Target, a cupin domain-containing protein from Acidimicrobiales: MAQHSSLDPQRTFLHLAPGGDAERLDATAPGFWQSLAEHDLDGRLFGVVGMDQDSHWEMHPGGDEVLVGLSGSIQIVLDLGDEAEPATLEAGQMCVVPCGVWHRLVVNEPGQLLFATPGPTTQHRSLTEHTNLRTAAPESSA

Starting design, a 66-residue minibinder: SEEESEEERERREMIEYAKRLSEAQEAVRRGDKERAERILKELYENEKFAGRFSKGLMSVFSQLRQ

The site has two parts. Binder helix 1 lies against a short target helix carrying Trp33, Gln34, Ala37 and Glu38. Binder helix 3 runs along the target's strands and loop from Val49 to Glu58, reaching Glu65, Phe115 and His124 as well. The structures and binding effects all come from computation rather than measurement. Each round makes one change to the current lead, initially the starting design.

Given E26R, the binder is predicted to bind the target far worse. Glu26 in helix 1 only grazes target Pro30, and the arginine only grazes target Gly31. The damage seems indirect: binder Ser22 loses its packing against target Gly31, and binder Ser22 and Gln25 both lose hydrogen bonds to target Trp33.

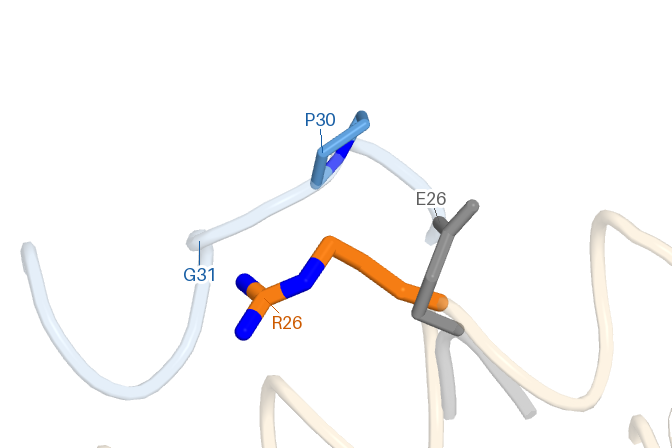
E26R, with the old side chain gray, the new one orange, and target Pro30 and Gly31 blue. The close-ups each come from a single predicted structure, whose polar contacts are dashed; the text follows the consensus of the predictions, so the two can differ.

For E10M, the prediction is essentially unchanged binding. Neither glutamate nor methionine makes a lasting target contact from this helix 1 position, so the added hydrophobic surface presumably goes unused. The change is not kept.

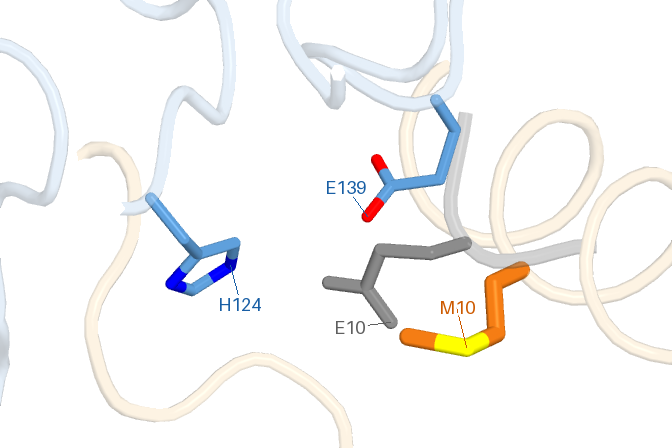
E10M with target His124 and Glu139.

A18N is a probable impairment, as modelled. Ala18 in helix 1 rests on target Trp33, and asparagine reaches target Ala37 too. Binder Phe53, however, loses that same alanine, and binder Arg11 loses its hydrogen bond to the backbone of target Glu38. A new bond from the backbone of binder Gly51 to target His56 apparently does not compensate.

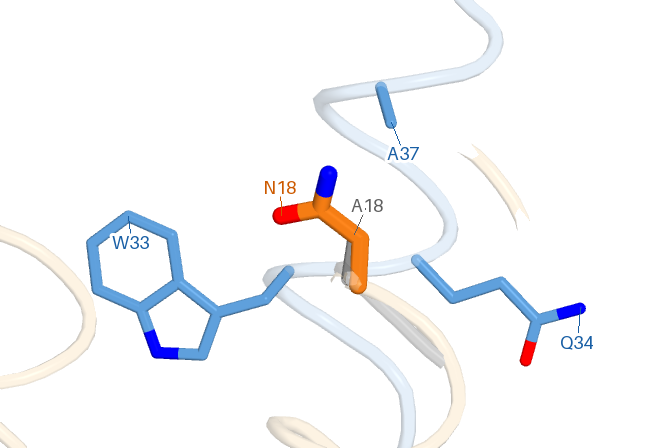
A18N with target Trp33, Gln34 and Ala37.

With K19F, the binder is expected to bind far worse. Lysine and phenylalanine both lie against target Gln34 from helix 1, so the contacts do not explain the drop. A rigid aromatic ring may simply be a poor neighbour for that polar side chain.

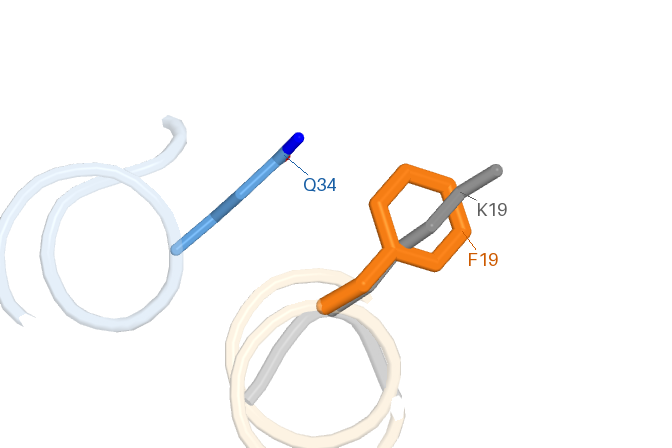
K19F with target Gln34.

The next round tries A18G, and the predicted call is no real effect. The methyl contact with target Trp33 goes, but Gly18 makes a main-chain hydrogen bond with target Gln34, and binder Met14 settles against target Ala37. These plausibly cancel, and the current lead keeps alanine.

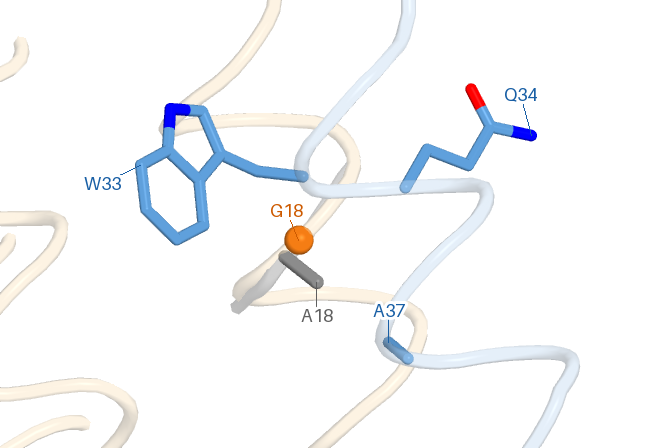
A18G with target Trp33, Gln34 and Ala37.

K19T is predicted to be a wash. Threonine touches target Gln34 as lysine does, which suggests that this position needs neither length nor positive charge and accepts a small polar group. Lysine stays.

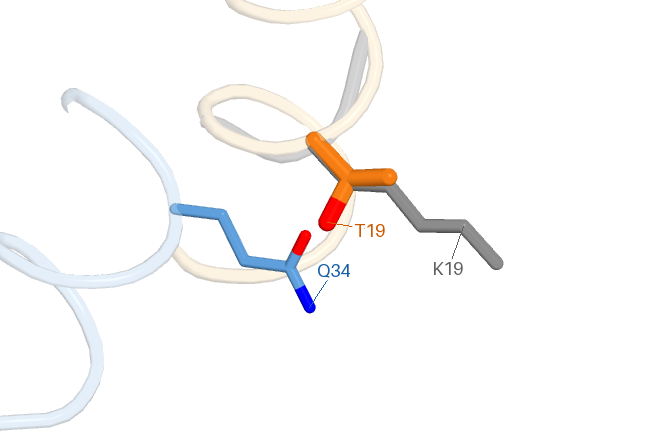
K19T with target Gln34.

If the binder takes S22L, it is predicted to bind far worse. Ser22 in helix 1 tucks against target Gly31 and hydrogen-bonds to the backbone of target Trp33 and Gln34, at the start of their helix. Leucine is bulkier and has no hydroxyl to offer. The variant cannot be placed reliably on the target, so its contacts are unknown.

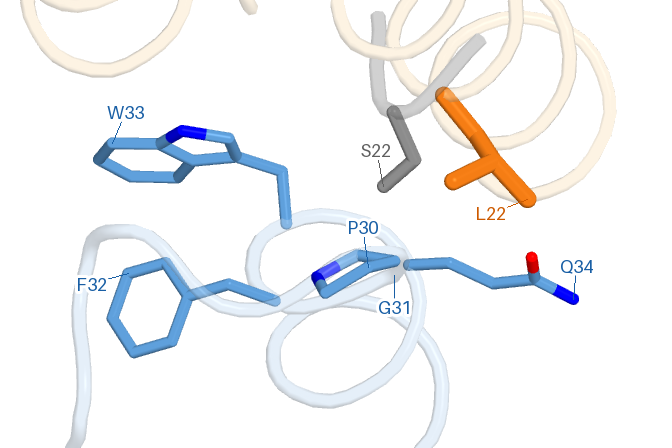
S22L with the target stretch from Pro30 to Gln34.

Turning to A18V, the prediction is sharply reduced binding. Valine touches target Gln34 and Ala37 as well as Trp33, and binder Gln25, Arg29 and Ser62 gain contacts. Yet binder Arg11 loses its links to target Glu38 and Asp40, and binder Ile15 comes off target Glu38. With glycine tolerated and asparagine harmful, I infer that side chains larger than alanine disturb the seating of helix 1.

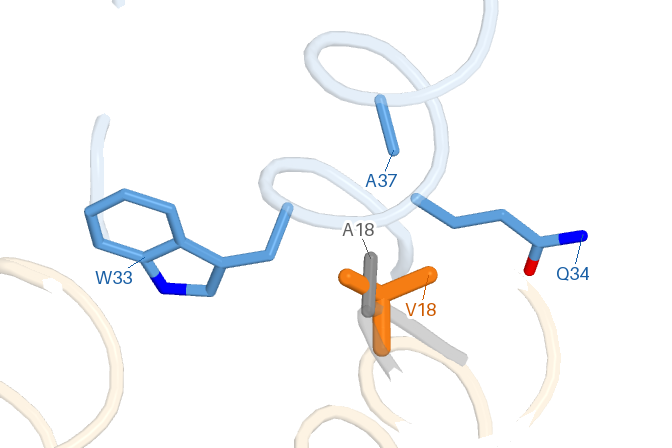
A18V with target Trp33, Gln34 and Ala37.

R65V is a predicted impairment, and a large one. Arg65, at the end of helix 3, forms a salt bridge with target Asp52, whereas the short, neutral valine finds no stable partner. Binder Ser54 also loses its hydrogen bond to target Glu58, and binder Ser62 leaves target Gly50, although binder Gln25 picks up target Thr28. The charge pair may help hold the whole helix in place.

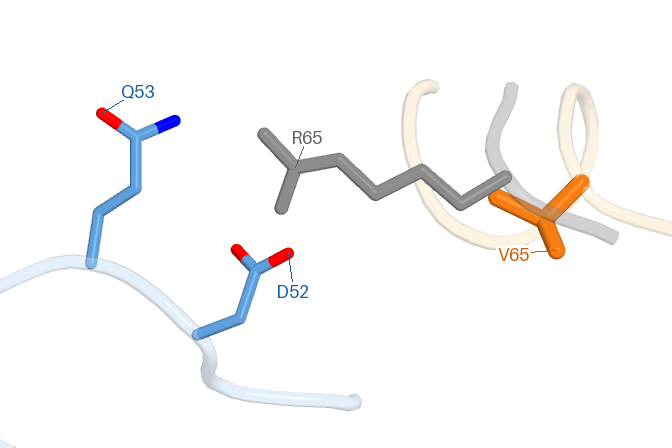
R65V with target Asp52 and Gln53.

Given F53W, the binder is predicted to bind worse. Phe53 in helix 3 sits on target Leu36 and Ala37, and tryptophan keeps both while adding target Trp33. The contacts alone do not account for the loss, though the larger ring may fit less comfortably.

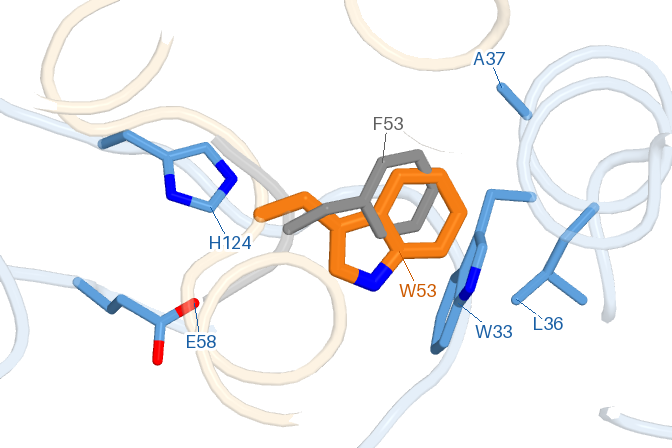
F53W with target Trp33, Leu36, Ala37, Glu58 and His124.

For S22V, the predicted call is much weaker binding. Valine touches target Gly31 and Gln34, but the serine's hydrogen bonds to the target backbone are gone, as is the bond from binder Gln25 to target Trp33. Since even this compact hydrophobe fares badly, the hydroxyl is probably important as well as the small size.

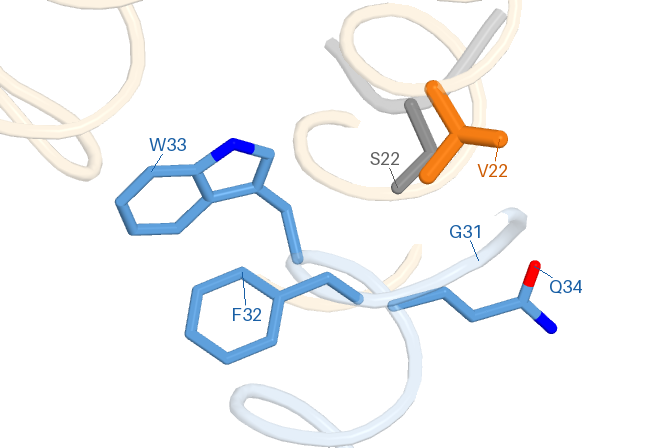
S22V with target Gly31, Phe32, Trp33 and Gln34.

S59F is modelled as a probable wash. Ser59 in helix 3 touches only target Val49, while phenylalanine also spreads across target Gln10, Phe13, Ala27 and Trp33. There is evidently room for a ring, but this extra packing brings no clear predicted gain, and the change is not carried forward.

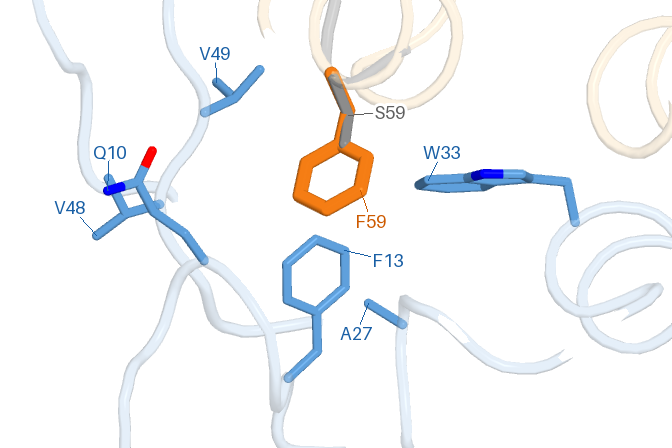
S59F with target Gln10, Phe13, Ala27, Trp33, Val48 and Val49.

With E26M, the binder is expected to bind far worse. Methionine gives up the glancing contact with target Pro30, and binder Ser22 loses its hold on target Gly31, Trp33 and Gln34, despite new packing by binder Met14 and Ala18. Both replacements of Glu26 thus unsettle Ser22. The glutamate may support the local geometry, though its own contacts do not show how.

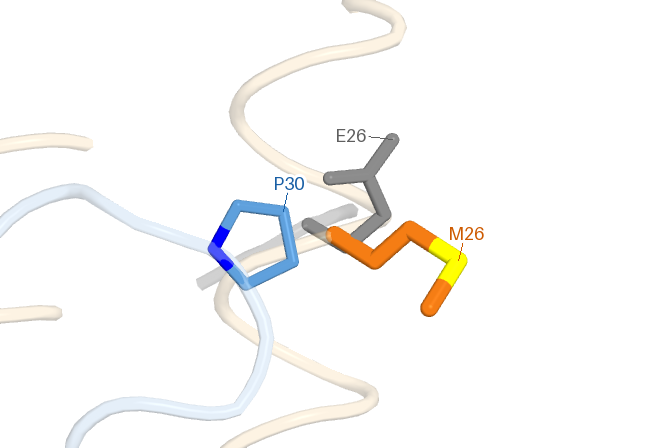
E26M with target Pro30.

Next comes K55I, for which the prediction is about the same binding. Lys55 in helix 3 lies on target Val49 and Phe115 and pairs with target Glu65. Isoleucine keeps the packing and trades the salt bridge for contact with target Thr117, so hydrophobic contact seems able to stand in for the charge here. The current lead retains lysine.

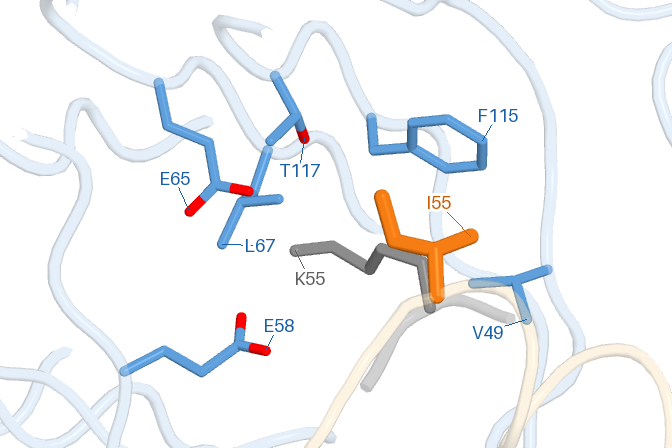
K55I with target Val49, Glu58, Glu65, Leu67, Phe115 and Thr117.

S59Y is a predicted improvement. Where serine reaches only target Val49, tyrosine also lies against target Gln10, Phe13 and Trp33 and hydrogen-bonds to the backbone of that glutamine. Phenylalanine covers much the same surface without benefit, which points to the hydroxyl as the difference: it can satisfy a polar backbone group beside a largely hydrophobic patch. This design becomes the current lead.

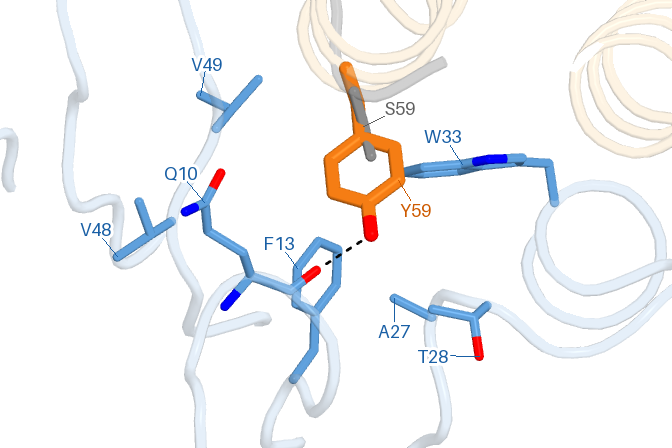
S59Y with target Gln10, Phe13, Ala27, Trp33 and Val49.

If the current lead is given M58N, it is expected to bind better still. Asparagine keeps the methionine's contacts from helix 3 to target Met51 and Gln53, and adds hydrogen bonds to the backbone of target Asp52 and Gln53. An amide, being both donor and acceptor, plausibly suits this loop better than a thioether. Nearby, binder Ala50 moves from target Ser126 to His56, binder Lys55 gains a hydrogen bond to target Thr117, and binder Gly51 loses its bond to target His124. The change is carried forward alongside S59Y.

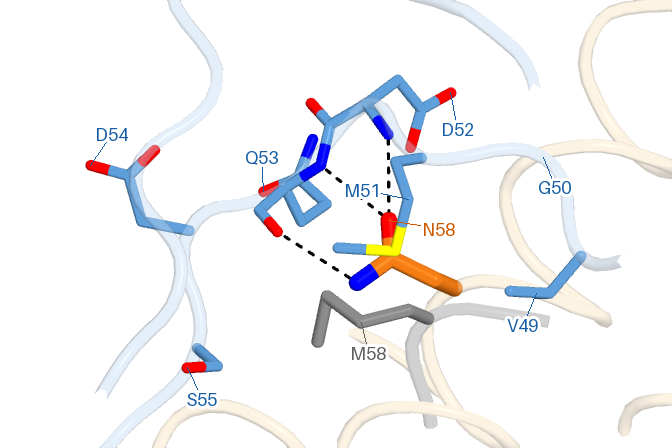
M58N with the target stretch from Val49 to Ser55.

For F49T, the predicted call is no real difference from the current lead. Phe49, in the loop before helix 3, leans on target His124, while threonine makes no persistent contact. Binder Asn58 loses part of its grip on target Asp52 and Gln53, perhaps offset by a new salt bridge from binder Lys55 to target Glu58. Phenylalanine stays.

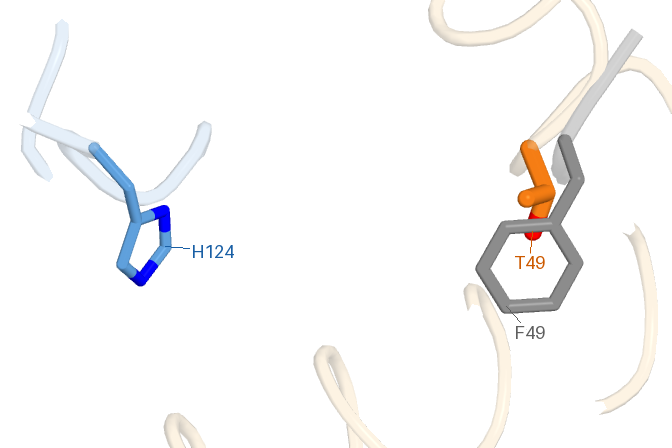
F49T with target His124.

S22R is predicted to be a severe impairment. The serine nestled against target Gly31 and the backbone of Trp33 and Gln34 gives way to a long, charged side chain, and no trustworthy binding arrangement emerges. Arginine can donate hydrogen bonds, but presumably cannot reproduce the serine's close fit any more than leucine or valine can.

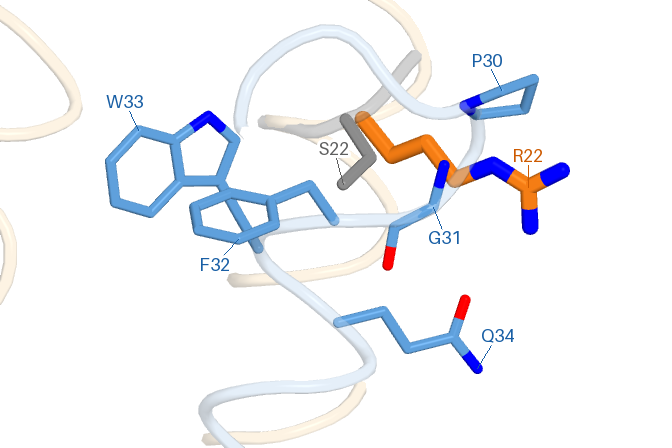
S22R laid onto the earlier design's pose, with target Pro30 to Gln34.

The best design overall carries M58N/S59Y. Its interface is modelled with confidence, and it is predicted to bind far better than the starting design.

Final design: SEEESEEERERREMIEYAKRLSEAQEAVRRGDKERAERILKELYENEKFAGRFSKGLNYVFSQLRQ

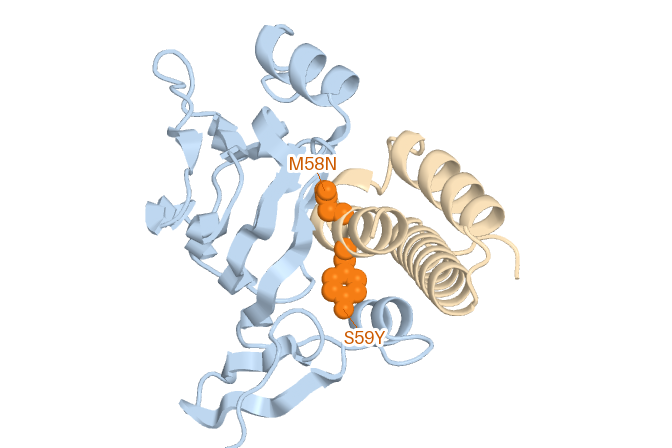
The whole final complex, with the target pale blue, the binder pale orange, and binder Asn58 and Tyr59 as orange spheres.

The predictions favor a binder that combines close packing with hydrogen bonds to this target's backbone. On helix 3, that means a tyrosine at 59 to cover target Phe13, Trp33 and Val49 while bonding to Gln10, an asparagine at 58 for the target's Asp52 and Gln53 loop, and an arginine at 65 to pair with target Asp52. Binder position 53 prefers phenylalanine to tryptophan, and 55 accepts either lysine or isoleucine against target Phe115.

On helix 1, they favor serine at 22 against the start of the target's Trp33 helix, alanine or glycine at 18, lysine or threonine at 19, and glutamate at 26, however peripheral it looks. Binder positions 10 and 49 tolerate the changes tried. The things to avoid are replacing binder Ser22, Glu26 or Arg65, adding bulk at 18 or 53, and putting phenylalanine at 19. Extra contact alone is a poor guide here, since several larger side chains touch more of the target and leave predicted binding unchanged or worse.